# Fitting a helical minibinder to a MmcQ/YjbR family protein

How can one small protein cover greasy side chains while also satisfying the polar groups right beside them? That was the problem posed by this site on a bacterial MmcQ/YjbR family DNA-binding protein, where methionines and aromatic rings lay among lysines, histidines and loop backbone.

Target sequence: MAHRSFKTVESIGHTLTDVEVTTTWGQPTLKVRGKMFVCIASHKSAEPNTLVVMMDFADRDALVEDDPGTYYLKEHYLNYPCVLVRLSRVRADALRDLITGAHRFVSAQRRTSSGGRRRGVARQPRAR

Starting 64-residue minibinder: GMSPEEKFKKKFEEIKKEKKEKGLSNKEAEKYLDKLIEKYAKNKEELEDLELLGVVFADELLEN

Computed backbone of the complex, before any changes:
């Protein structure tokens, strides 16, 4: 079943408030009040058919640890609060939760509370 | 030459200053930020980079 394309992402986005779809330079993107919350990855380090999904660093690290076949990271994106999602692998219910969560994350951002678990100490992943 | 990221950051500081001086609302300042992204992105990779930066820096612009 080839349901997981940007059209699917767009359909979910239309159920959310203040969402605009843009395709400037052929990059499909969802924005909430002018701020991106998901897009098709454009950087060459990303695999084809990858969705960039905004979320805090702790949540993305948990997803990658829990399901590395679906969620991954690349150096280019590492310092942005986002995760890379393989659209061919992600389940439909998970995709809905990801898009809804990204919309909330970007909509609710405040400078002191966005990713606000940074109390002057950088979080470090477990060495492996 | 300045990278697109450096140009964006420089203009972002100008928007912060102008917001204070003119008493711009958060909504008005966000519109200026959106126009900067459109102005400086010359391809889809630059657009993605500036969109990502825009999310991070919009937080800084929109102080409580």
């Amino acid at each position: 079943m080839a349901h997981r394309s940007f059209k699917t992402v767009e359909s979910i986005g239309h159920t959310l408030t203040d969402v605009e779809v843009t395709t400037t330079w052929g990059q499909p993107t969802l924005k909430v009040r002018g701020k991106m919350f998901v897009c098709i990855a454009s950087h060459k380090s990303a695999e084809p058919n990858t969705l960039v999904v905004m979320m805090d660093f702790a949540d993305r690290d948990a997803l990658v640890e829990d399901d590395p076949g679906t969620y991954y990271l690349k150096e280019h994106y590492l310092n942005y609060p986002c995760v890379l999602v393989r659209l061919s692998r992600v389940r439909a219910d998970a995709l809905r939760d990801l898009i809804t969560g990204a919309h909330r994350f970007v909509s609710a951002q405040r400078r002191t509370s966005s990713g606000g678990r940074r109390r002057g100490v950088a979080r470090q992943p477990r060495a492996r | 030459g300045m990278s697109p990221e450096e140009k964006f950051k420089k203009k972002f500081e100008e928007i912060k200053k102008e917001k204070k001086e003119k008493g711009l609302s958060n909504k008005e300042a966000e519109k200026y930020l959106d126009k900067l992204i459109e102005k400086y992105a010359k391809n889809k990779e630059e657009l993605e980079d500036l969109e990502l930066l825009g999310v991070v820096f919009a937080d800084e612009l929109l102080e409580n």

All structures and binding effects here are a prediction model's presumably sensible guesses, not measurements. In each round, a script made one swap in the template, meaning the best design so far.

## Round 1: E60R

Glu60, on the binder's third helix, had no steady contact with the target. Predicted affinity decreased when it became arginine. The variant could not be placed confidently on the target, and no lost contact explained why.

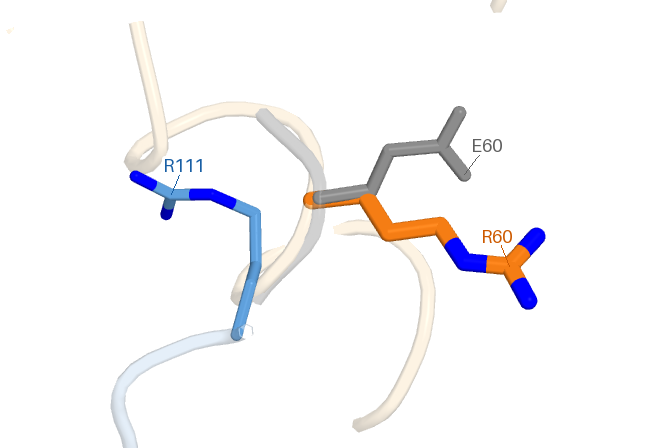
E60R overlaid on the template's pose near target Arg111, with the old side chain gray, the new one orange and target residues blue. Only one of the repeated predictions is pictured each time, with dashes for its possible hydrogen bonds; the discussion ignores those that don't recur across predictions.

## Round 2: E48W

Tryptophan replaced Glu48 of helix 3, which had hydrogen-bonded to the backbone of target Ser42 and His43 and both bonded to and rested against Tyr77. This variant was expected to be a weaker binder. No reliable pose emerged, probably because a bulky indole could not accept hydrogen bonds as the carboxylate had.

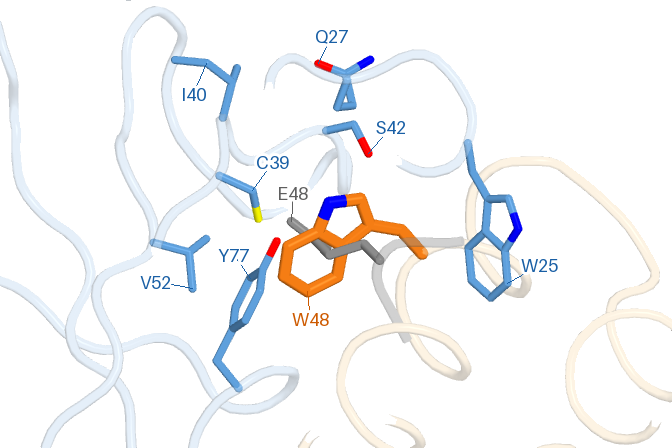
E48W among target Trp25, Gln27, Cys39, Ser42 and Tyr77.

## Round 3: E45M

Glu45, early in helix 3, lay against target His43 and hydrogen-bonded to the backbone of target Lys44. Swapping it for methionine was predicted to diminish binding sharply. The binder's placement became uncertain. Methionine has similar reach, so the likely loss was the polar tip that held the target loop.

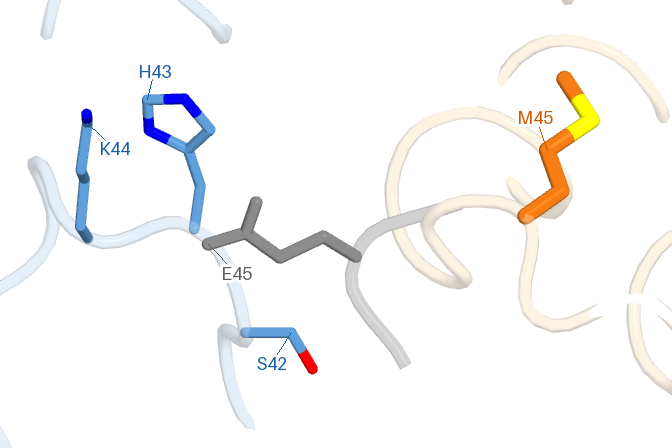
E45M overlaid on the template's pose beside target Ser42, His43 and Lys44.

## Round 4: K44F

The binder's own Lys44, on helix 3, leaned on target Ser42. With phenylalanine there, the design was predicted to bind far more weakly. It had no dependable pose, and a rigid ring may have suited this polar edge less than a flexible, charged chain did.

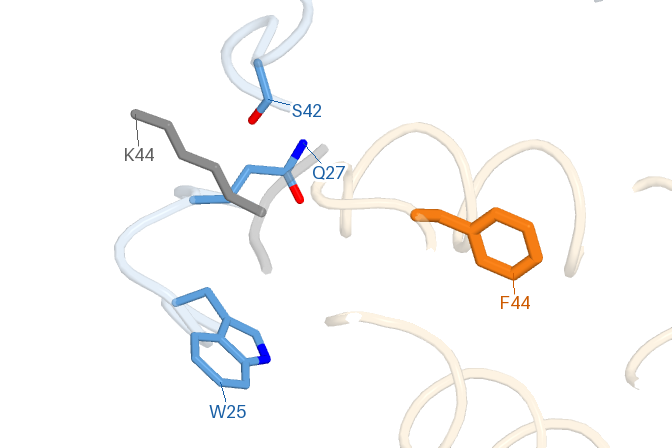
K44F on the template's pose, with target Trp25, Gln27 and Ser42.

## Round 5: N43S

Serine took the place of Asn43, which sat in the loop before helix 3 and only grazed target Trp25. Predicted affinity fell, and the complex could not be modelled with confidence. So faint a contact explained little, though asparagine may have helped shape the start of the helix.

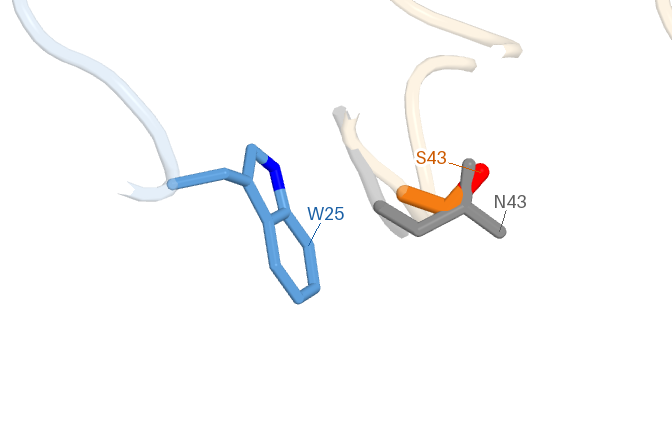
N43S next to target Trp25.

## Round 6: E51K

Glu51 of helix 3 formed a salt bridge with target Lys31 and nestled against Met36. Changing it to lysine brought a large decrease in predicted affinity. No convincing arrangement was found, plausibly because an attractive pair had become two neighboring positive charges.

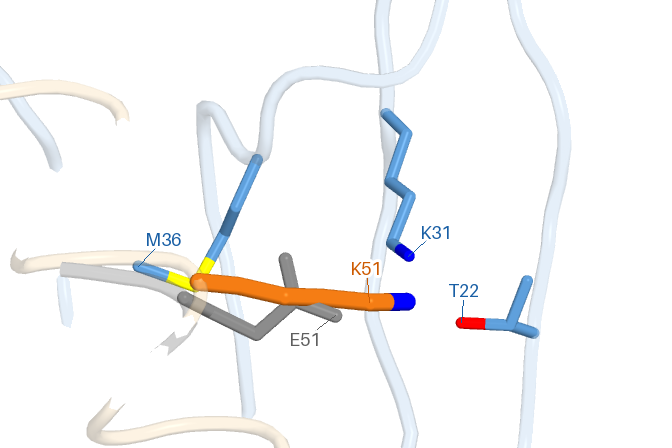
E51K superimposed on the template's pose near target Thr22, Lys31 and Met36.

## Round 7: L61E

Leu61, near the end of helix 3, made no lasting target contact. Glutamate here was predicted to diminish binding, and it left the pose in doubt. The contacts offered no reason, although the leucine might have supported the binder's own fold.

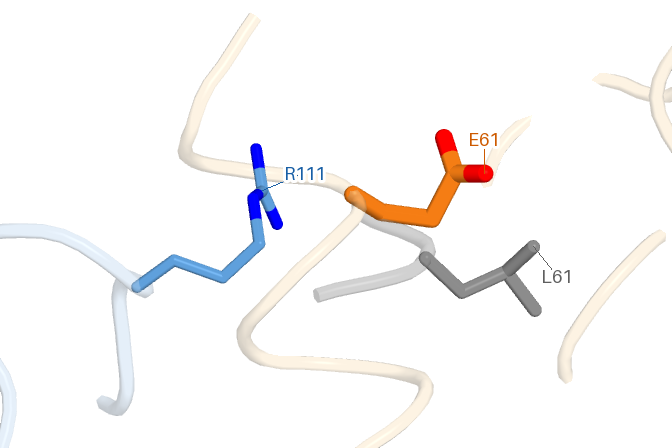
L61E laid over the template's pose, with target Arg111.

## Round 8: E63K

This swap reversed the charge of Glu63, which sat at the tip of helix 3 without a regular target partner. Predicted affinity was essentially unchanged. Lysine found no partner either, suggesting that charge mattered little here, and the swap was not kept.

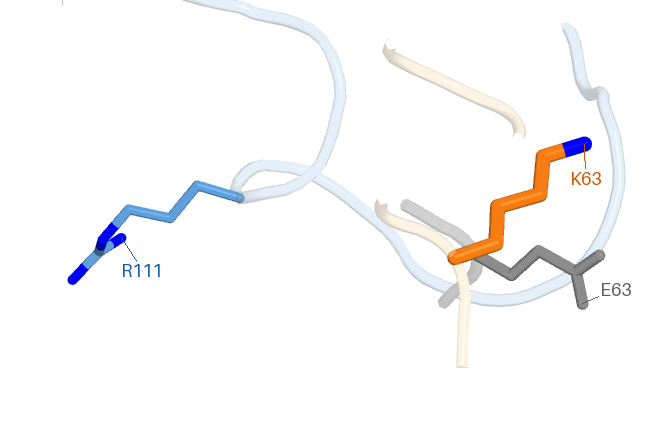
E63K shown with target Arg111.

## Round 9: E30R

On the binder's second helix, arginine replaced Glu30, the salt-bridge partner of target Lys35. The result was expected to be a weaker binder. Its position on the target was unresolved, and repulsion from Lys35 was a reasonable suspect.

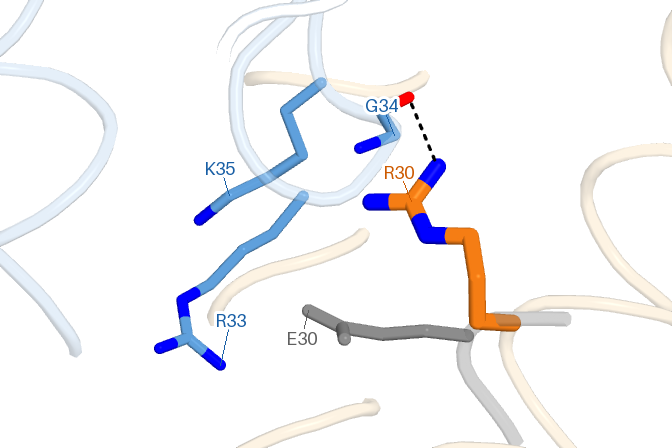
E30R near target Arg33, Gly34 and Lys35.

## Round 10: E51R

Binder Glu51, which paired with target Lys31 and touched Met36, was now changed to arginine. The variant was predicted to bind much more weakly and had no trustworthy pose. Two different cations had given the same result, pointing to a preference for negative charge opposite Lys31, though no neutral residue was tried.

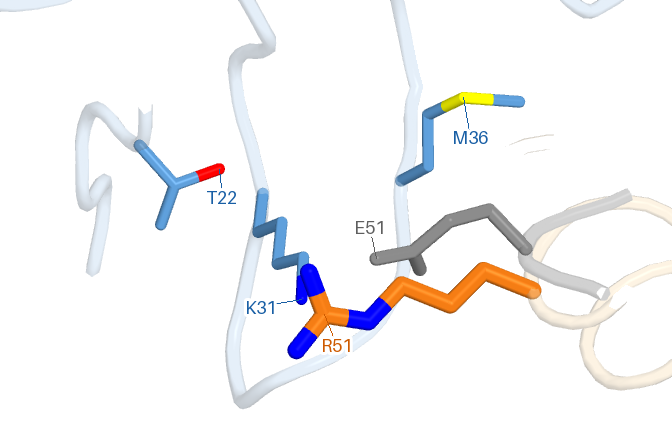
E51R on the template's pose, alongside target Thr22, Lys31 and Met36.

## Round 11: L62F

Leu62, late in helix 3, just brushed target Lys35. Putting phenylalanine there left predicted binding about where it was. The ring made no consistent target contact, so its extra surface apparently went unused. The starting design remained the template.

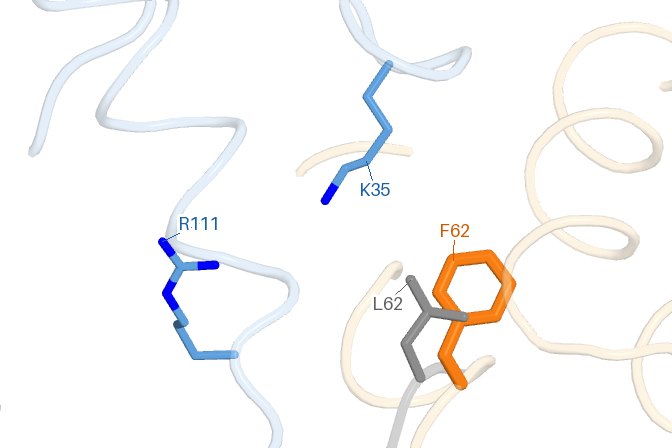
L62F with target Lys35 and Arg111.

## Round 12: D59Q

Asp59 of helix 3 rested on target Gln109 and hydrogen-bonded to the backbone of Arg110. Replacing it with glutamine was predicted to boost binding greatly.

Gln59 gave up that hydrogen bond but stayed against Gln109 and reached target Phe105, while binder Leu62 also settled against Gln109. The longer, neutral side chain probably lay more comfortably on an aromatic ring than a short carboxylate, which is costly to strip of water. This variant became the template.

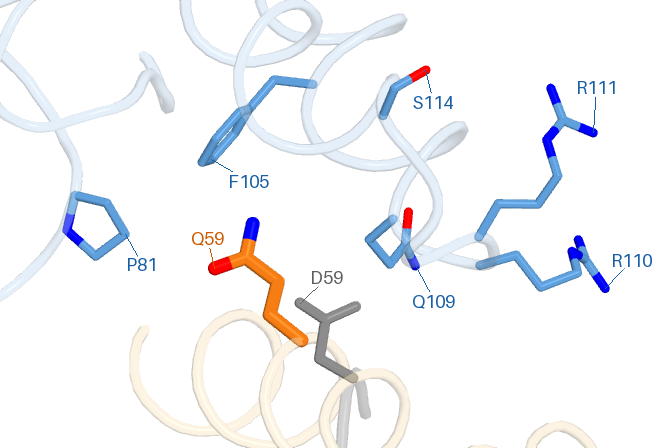
D59Q among target Pro81, Phe105, Gln109 and Arg110.

## Round 13: L52Q

Glutamine replaced Leu52, which sat midway along helix 3 against target Met36, Met54, Tyr77 and Tyr80. Predicted affinity dropped steeply, and no pose could be assigned with confidence. Burying a polar amide in this largely hydrophobic patch likely cost hydrogen bonds to water without repaying them.

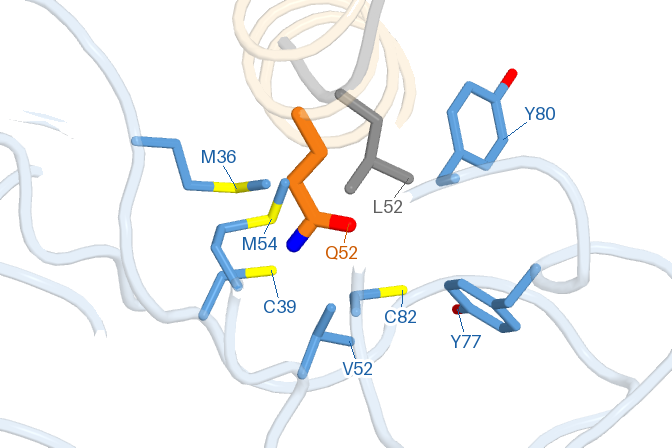
L52Q overlaid on the template's pose amid target Met36, Met54, Tyr77 and Tyr80.

## Round 14: D49N

Asp49 on helix 3 hydrogen-bonded to target His76. With asparagine in its place, the design was expected to bind about equally well. The amide kept that bond, which suggested that the contact did not depend on a negative charge. The template retained aspartate.

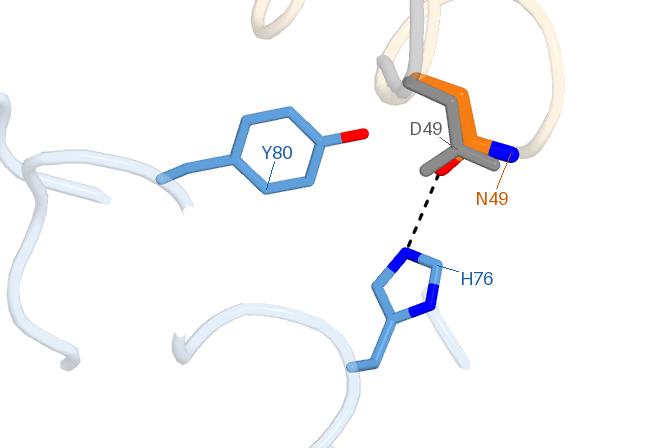
D49N beside target His76 and Tyr80.

## Round 15: L52I

Binder Leu52, in contact with target Met36, Met54, Tyr77 and Tyr80, was swapped for its isomer isoleucine. This design was predicted to bind more tightly.

Ile52 kept both methionines and Tyr80 but no longer met Tyr77. Elsewhere, binder Asp49 gained a hydrogen bond and packing with target Tyr80, binder Val55 reached target Val106, and binder Ala58 lost touch with target Lys35. Branching closer to the backbone may have let the helix seat differently while keeping the patch hydrophobic. L52I joined D59Q in the template.

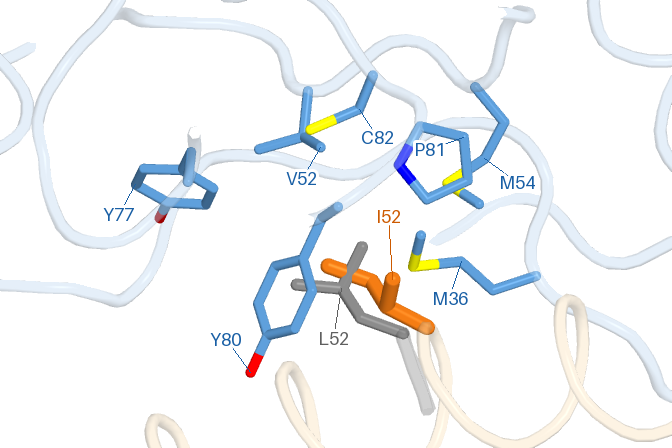
L52I surrounded by target Met36, Met54, Tyr77 and Tyr80.

## Round 16: K9E

Lys9, on the binder's first helix, had no persistent target contact. Reversing its charge with glutamate decreased predicted affinity. Glu9 only skimmed target Val121, which did not account for the change.

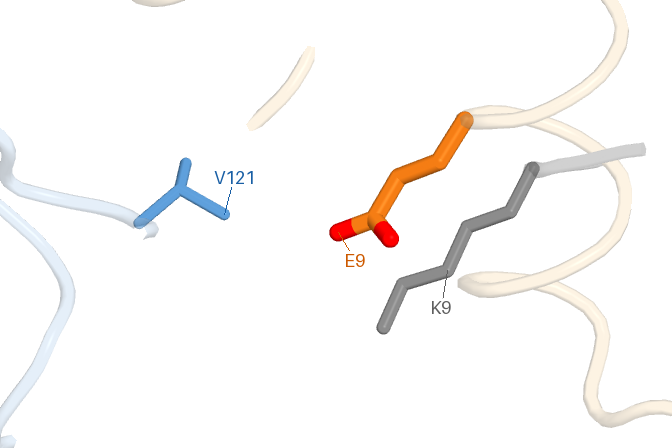
K9E near target Val121.

## Round 17: E45L

Leucine replaced binder Glu45, which in this template lay against target Ser42 and His43 and still bonded to the backbone of target Lys44. A much weaker binder was expected, with no well-defined pose. As with methionine, the likely cause was a nonpolar side chain unable to supply that hydrogen bond.

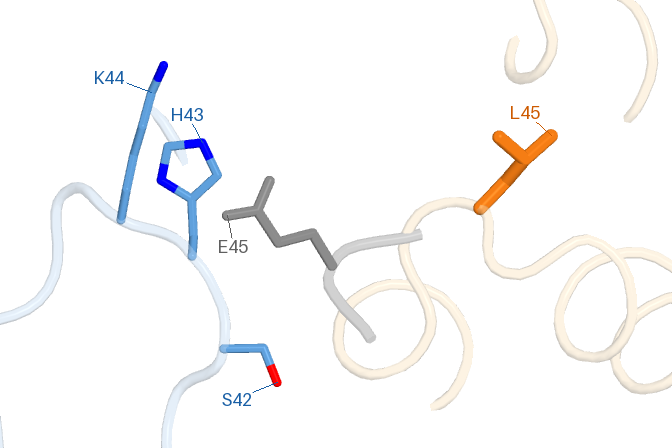
E45L superimposed on the template's pose by target Ser42, His43 and Lys44.

## Round 18: E30D

Glu30 of helix 2 by now made only glancing contact with target Lys35. Shortening it to aspartate had little effect on predicted affinity. Asp30 did form a salt bridge with Lys35, but exposed ion pairs often gain little over contact with water, which may have applied here. The swap was not carried forward.

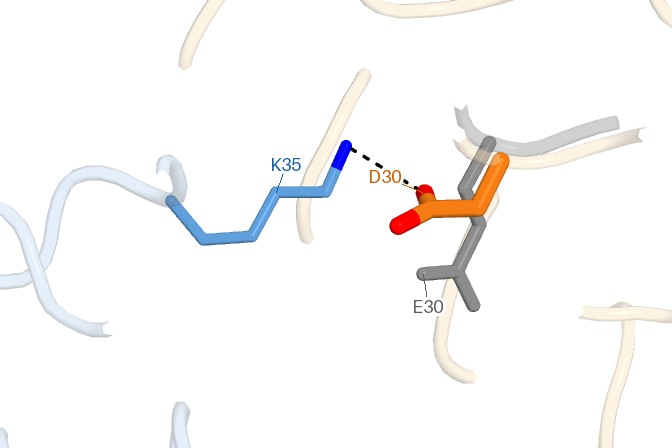
E30D with target Lys35.

## Round 19: L47G

Glycine replaced Leu47, a helix 3 residue lying against target Thr24 and Trp25. Predicted binding held roughly steady. Gly47 scarcely reached either residue, implying that this packing contributed less than its appearance suggested. The template kept leucine.

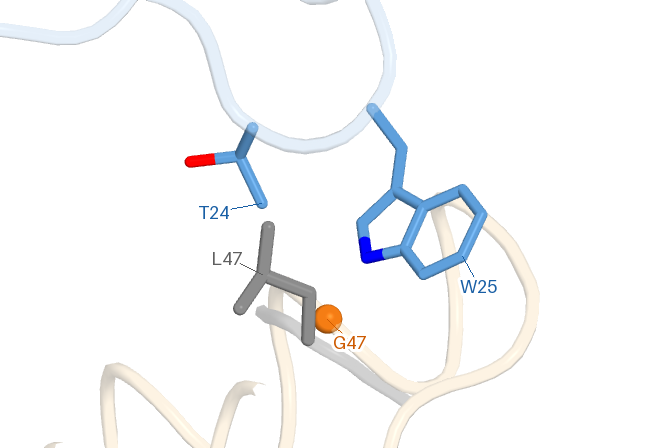
L47G beside target Thr24 and Trp25.

## The final design: L52I/D59Q

The best design overall carried L52I/D59Q. It had a confidently modelled interface and was predicted to bind far more tightly than the starting minibinder.

Final sequence: GMSPEEKFKKKFEEIKKEKKEKGLSNKEAEKYLDKLIEKYAKNKEELEDLEILGVVFAQELLEN

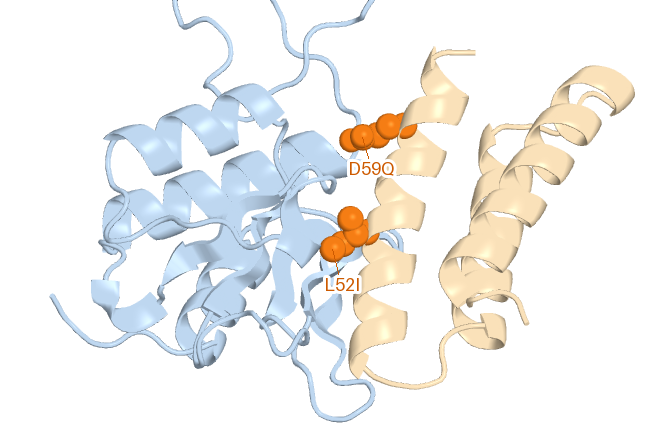
The whole final complex, with the target pale blue, the binder pale orange and the L52I/D59Q side chains as orange spheres.

## What this target wanted from a binder

The predictions favored an interface built on helix 3, with a hydrophobic center and polar anchors around it. At binder position 52, facing target Met36, Met54 and Tyr80, isoleucine was preferred to leucine. Binder Leu53, Val55 and Val56 extended that surface, though none was varied. At position 59, glutamine was strongly favored over aspartate, and in the final model it both lay against target Phe105 and hydrogen-bonded to its backbone.

The favored anchors were three binder glutamates: Glu45 and Glu48 for the backbone of the target loop from Ser42 to Lys44, and Glu51 for target Lys31. Position 49 accepted aspartate or asparagine as a partner for target His76. Position 30 accepted either acid, although the final salt bridge to target Lys35 came from binder Asp34. Positions 47, 62 and 63 each tolerated the one swap tried.

The predictions argued against nonpolar replacements for binder Glu45, aromatic rings at 44 or 48, positive charge at 30 or 51, and a polar side chain at 52. They also disfavored K9E, N43S, E60R and L61E, so having little or no target contact did not make a residue safe to change.